# Nanobody swaps against an SMI1/KNR4 family protein

The target was an SMI1/KNR4 family protein from an uncultured Muribaculum species, possibly a single domain of it. The site was mostly helical, mixing charged and polar residues with hydrophobic ones. Every structure and effect on binding described here came from computation, with no experiment behind it.

Target sequence: MKELIPNGEDEYYPILVNYSSDFYTLKVSEGKENGIFLIEHDFDYPTKIHNSFEDFLRTIIACYQEKIYFLDDDGYLDMNFDEERLIGQKYNPDIDYWFED

Starting nanobody: QVQLQESGGGSVQAGGSLRLSCVASGSGVSIIVADWYRQAPGKQRELVAGIDRDGDTRYGDFVKGRFTISRDNAKNTVYLQMDSLKPEDTAVYYCAAPLRINGKITPNYWGHGTQVTVSS

Folding the sequences together gives this model.
Amino acid sequence: MKELIPNGEDEYYPILVNYSSDFYTLKVSEGKENGIFLIEHDFDYPTKIHNSFEDFLRTIIACYQEKIYFLDDDGYLDMNFDEERLIGQKYNPDIDYWFED
Amino acid sequence: QVQLQESGGGSVQAGGSLRLSCVASGSGVSIIVADWYRQAPGKQRELVAGIDRDGDTRYGDFVKGRFTISRDNAKNTVYLQMDSLKPEDTAVYYCAAPLRINGKITPNYWGHGTQVTVSS
């Protein structure tokens, strides 16, 4: 329980949650930003998805600009997963998450 | 065939300026988000600047206001204006972008690179 006390160790700060209770978190190591990690409700480990908060924002903004994220006819947010992956690869070229099937 | 092609490289004295261009050619093509990268001998490729479809920009920390990225969507062209050049800016400069070709997004296309050489 107290194993989360940092001593040069990592801390994860929630920044977003989706409707499936997946958390987008900012990892902080020794007081410095160290990436954006996805914590899925049915998965035990954080998955790195961006190297920085800036890469996170640029990926999301590009996906809106390109209509990869869109509202369906009922007003719900939807997306083209294949296109999102390609934009994610552009902004996050060294992160395996965007290259896995 | 769809291509990205850089131009505008060359040799210049320290303190000088160069303007690089990157043109996307082909039918039904548009540039989504474009980046300029550079690679000096023995070093890893590093981001210089990026510009999204709406013209929002980003820059590598080493740029420090010396370079300006811009785009002209009517010409499918992205520019890098490089001012106050230093010898450490010597590198091959590459343009890279995913494209939209007839409505479909592609993986990143890369140009062949253009040499920039800055002498003391």

Numbering runs sequentially along each chain, without an antibody scheme. Swaps were always in the nanobody, and each mutant was compared with the parent, the best design up to that point.

## I32H and I105R

This pair was expected to reduce affinity. In the parent, I32 in CDR1 lay against target E66, and I105 in CDR3 against target I68, E83 and L86. The mutant had no reliable pose, leaving the cause unclear.

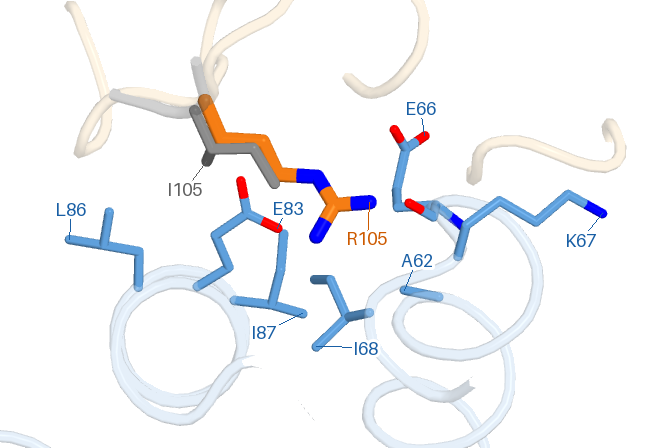
I105R near target I68, E83 and L86, overlaid on the parent's pose, with the old side chain gray, the new one orange and target residues blue. Each close-up shows one of several predicted models, with close polar atoms joined by dashes; some don't hold up in repeat predictions, and the text doesn't count them.

## I32L and P107L

The two leucines made a poorer predicted binder. They replaced I32 beside target E66 and the CDR3 proline resting on target L86. Both positions stayed nonpolar, yet the complex could not be modelled with confidence.

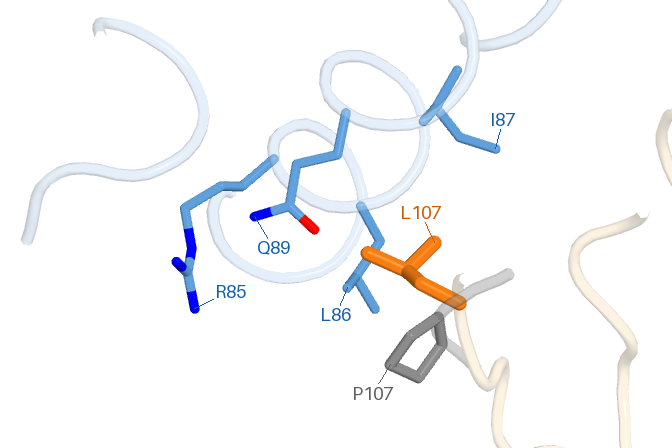
P107L near target L86 and I87, overlaid on the parent's pose.

## I32A

I32A was predicted to be beneficial and became the parent. Alanine still touched target E66, while nanobody V33 gained a backbone hydrogen bond to target K90, and D56 a salt bridge to target R58. Nanobody I105 traded target I68 and L86 for E66, and R100 lost its bridge to target E83. The smaller side chain may have let the loops settle differently.

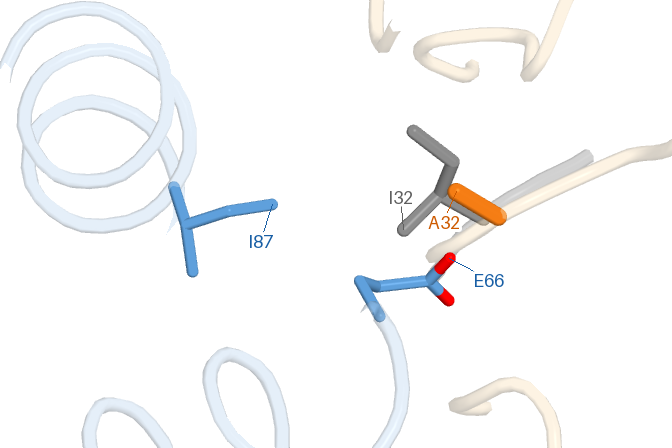
I32A with target E66 and I87.

## A32N

Asparagine was predicted to be strongly deleterious. No dependable pose replaced the one in which alanine met target E66, suggesting that this spot had little tolerance for a larger, polar group.

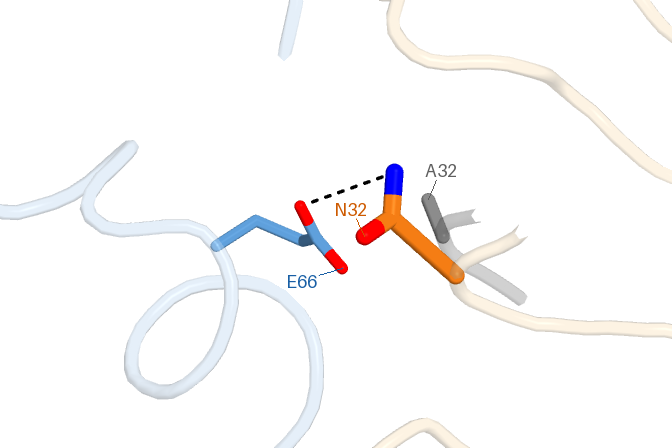
A32N with target E66.

## V33Q and K104A

Predicted affinity fell with these swaps. V33 in CDR1 had nestled against target K90 and Y91, whereas K104 in CDR3 only grazed target E83. Losing valine's nonpolar contact was a plausible cause, but the mutant's placement was too uncertain to tell.

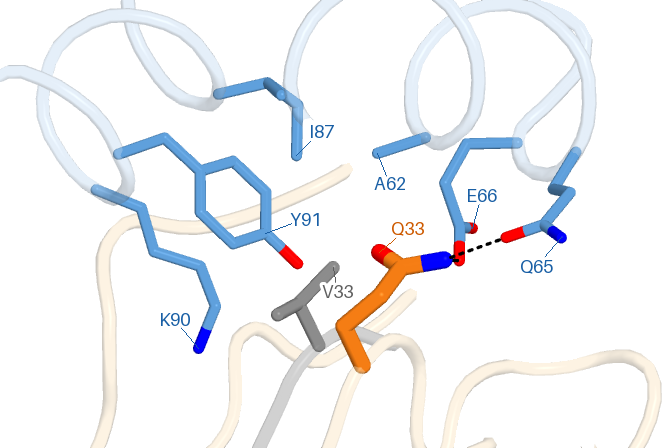
V33Q near target K90 and Y91.

## A96W and I105N

This mutant was a far poorer predicted binder, with no trustworthy pose. In CDR3, A96 had brushed target K90, and I105 had lain against target E66 and E83. Tryptophan may have crowded the interface, or asparagine may have been too polar.

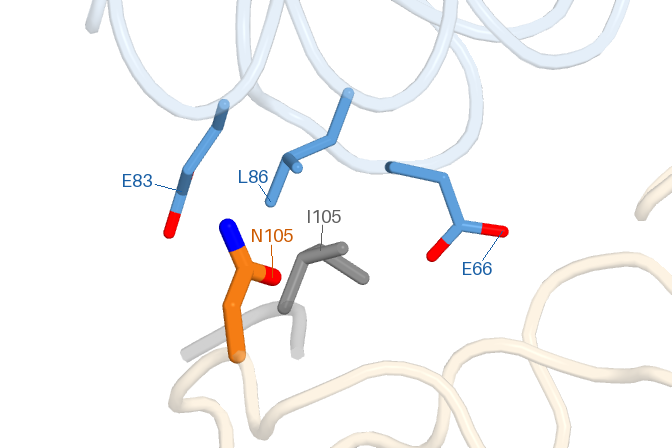
I105N near target E66, E83 and L86, overlaid on the parent's pose.

## A32T and R100P

Together these were expected to reduce affinity sharply. Both residues had faced target E66, with R100 in CDR3 forming a salt bridge to it and a hydrogen bond to its backbone. Proline could supply neither, and threonine enlarged position 32, though without a credible pose these explanations remained tentative.

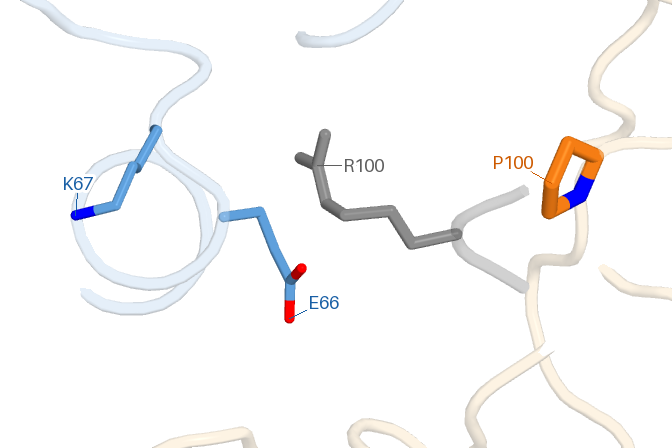
R100P near target E66 and K67, overlaid on the parent's pose.

## D35F and R58K

A large loss of affinity was predicted here. D35 in CDR1 had formed a salt bridge with target K90, and the nanobody's R58 in CDR2 had leaned on target R58 and Y91. The mutant found no convincing pose. Removing the acid was the more drastic chemical change, and so the likelier cause.

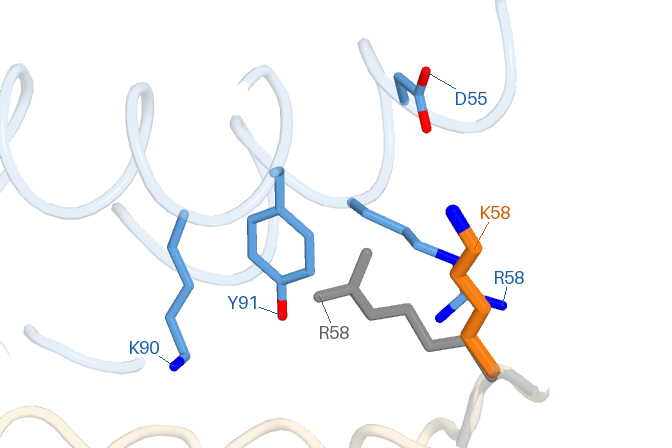
R58K near target R58 and Y91, overlaid on the parent's pose.

## D56S and I105L

These swaps were expected to enhance affinity, and both were carried forward. Serine in CDR2 gave up the salt bridge to target R58. L105 kept the backbone hydrogen bond to target E83 and left E66 for L86 and I87, while nanobody R100 regained its bridge to E83. A better hydrophobic fit may have outweighed the lost charge pair.

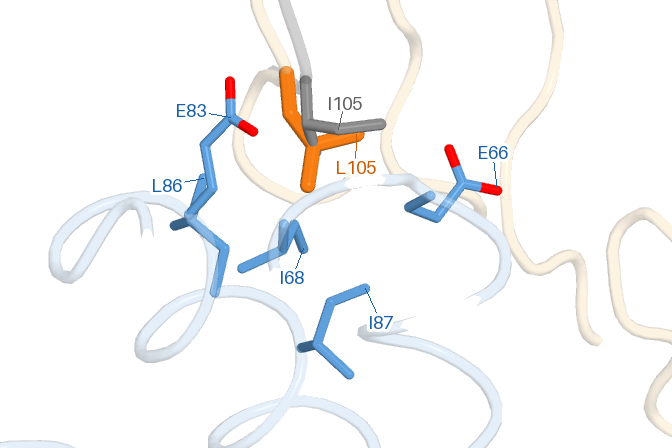
I105L with target E83, L86 and I87.

## D52L and T57P

This CDR2 pair gave a better predicted binder and the next parent. D52 had hydrogen-bonded to target Q65, whereas leucine spread across target R58, I61, A62 and Q65. Nanobody R53 and D54 gained backbone hydrogen bonds to Q65. Proline, like threonine, only skimmed target R58, so leucine's wider coverage seemed the likelier contributor, although neither swap was tested alone.

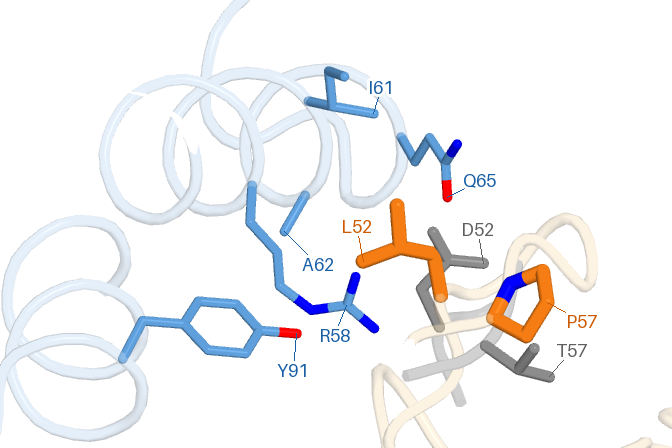
D52L and T57P with target R58, I61, A62, Q65 and Y91.

## S56L and P98M

Both swaps entered the parent, as the pair was predicted to be beneficial. S56 had scarcely reached target R58, but leucine met target I61. In CDR3, methionine extended proline's contact with target K90 to L86 and I87. Nanobody L52 took over from V33 at target Y91, and D54 lost a hydrogen bond to target Q65. Burying more nonpolar surface probably explained the gain.

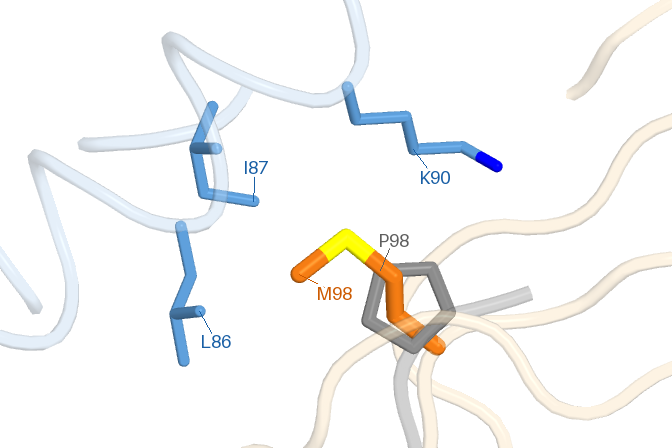
P98M with target L86, I87 and K90.

## D54S and R58K

This combination was predicted to be neutral and was not kept. Like aspartate, S54 bonded to target Q65 through a backbone hydrogen bond, and it exchanged packing for a further hydrogen bond. Lysine, like arginine, sat against the similarly charged target R58.

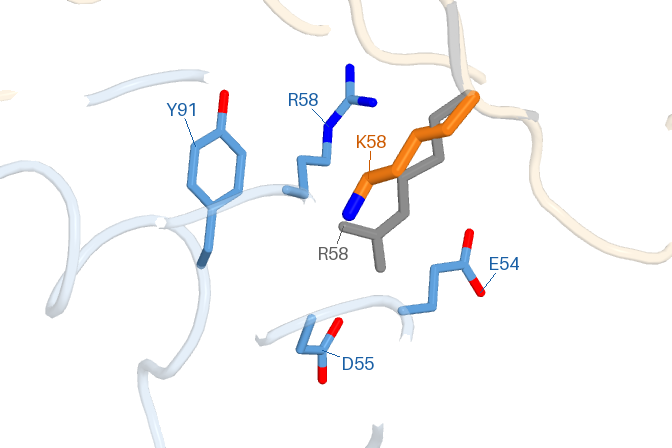
R58K near target E54, D55, R58 and Y91.

## I51L and R53E

The result was a much poorer predicted binder. Position 51 in CDR2 lost only a marginal contact with target R58. E53 still touched target Q65 but lacked arginine's backbone hydrogen bond to it and salt bridge to target E66. Nanobody D54 and L56 also disengaged, while V33 and D35 gained contacts. Placing an acid near E66 may have displaced CDR2.

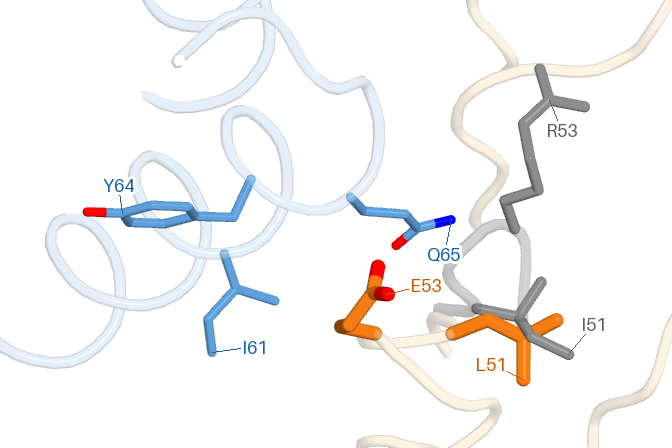
R53E and I51L near target I61, Y64 and Q65, with the parent overlaid on the mutant's pose.

## R53D and R100Q

Removing both arginines was expected to reduce affinity. D53 retained the backbone hydrogen bond to target Q65 but put a negative charge beside target E66. Q100 hydrogen-bonded to E66 in place of salt bridges to E66 and E83. Nanobody L52 and L56 lost target A62 and I61, respectively. Poorer charge matching was a reasonable explanation.

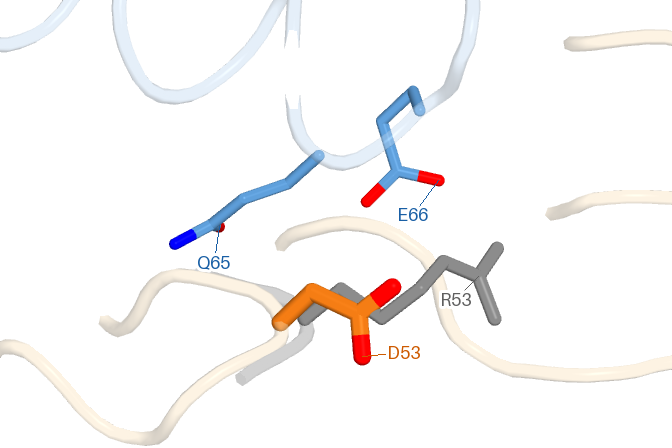
R53D with target Q65 and E66.

## D35Y and N108E

This pair was predicted to be deleterious despite new contacts. Y35 gave up the salt bridge to target K90, instead lying against K90 and Y91 and hydrogen-bonding to Y91. In CDR3, E108 replaced asparagine's hydrogen bond to K90 with a salt bridge. Nanobody Y37 and R58 gained polar partners, but V33 lost target K90 and L52 lost target Y91. The aromatic ring may have disturbed that packing.

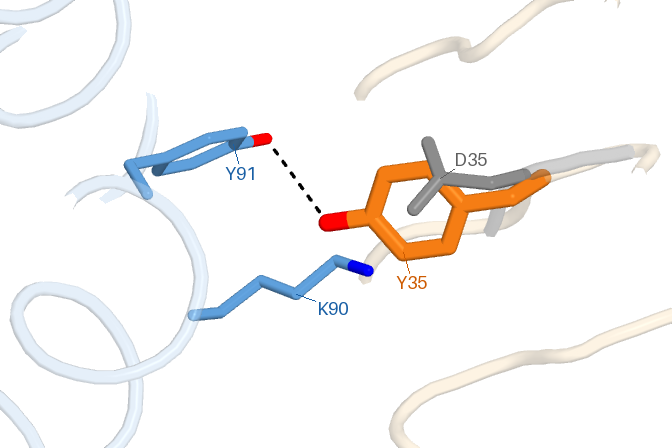
D35Y with target K90 and Y91.

## R53H and R58K

Predicted affinity was essentially unchanged, and the parent stayed. H53 preserved the backbone hydrogen bond to target Q65 but lost target E66, while K58 formed a salt bridge with target D55. Either these changes offset each other or the bridge from position 53 was dispensable.

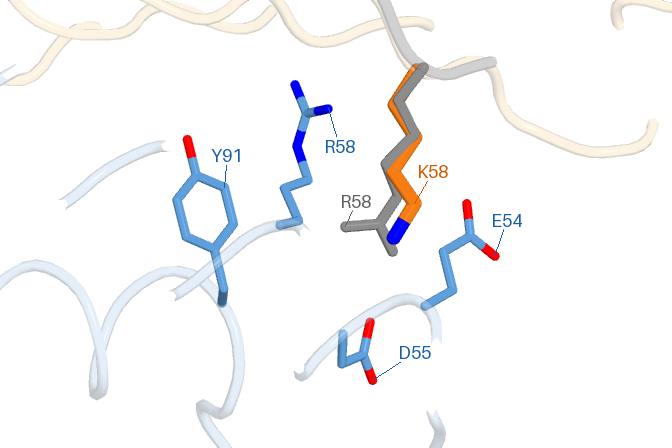
R58K with target D55 and R58.

## The best design

The best design carried I32A, D52L, D56L, T57P, P98M and I105L. It was a far better predicted binder than the starting nanobody, with moderate confidence in the modelled interface.

Final sequence: QVQLQESGGGSVQAGGSLRLSCVASGSGVSIAVADWYRQAPGKQRELVAGILRDGLPRYGDFVKGRFTISRDNAKNTVYLQMDSLKPEDTAVYYCAAMLRINGKLTPNYWGHGTQVTVSS

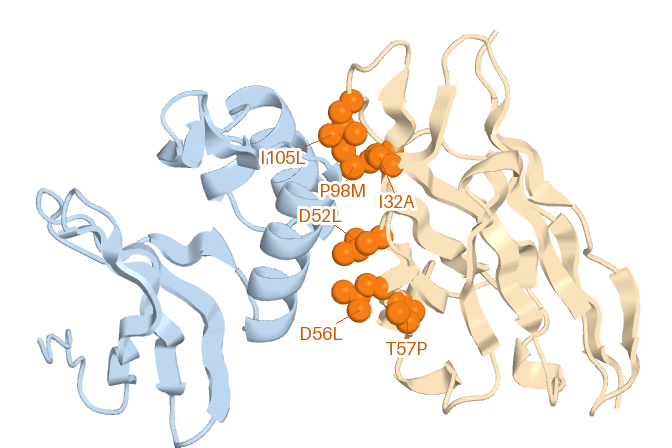
The final complex, with the target pale blue, the nanobody pale orange and side chains that differ from the start as orange spheres.

## What the predictions favored

The predictions favored nonpolar coverage of two target patches: leucines at nanobody positions 52 and 56 around I61 and A62, and M98 and L105 over L86 and I87. Alanine was preferred at 32, the only position tested with single swaps, so the other preferences were inferences from pairs.

Around those patches, the best design matched target K90 with D35 and N108, kept V33 against that lysine, and used R100 to bridge target E66 and E83. Backbone hydrogen bonds tied nanobody positions 53 and 54 to target Q65. Histidine at 53, serine at 54 and lysine at 58 appeared tolerable in the combinations tried.

The changes to avoid, judging from mutants with lower predicted affinity, were larger residues at 32, aromatics at 35, acids at 53, polar or charged residues at 105, and loss of R100.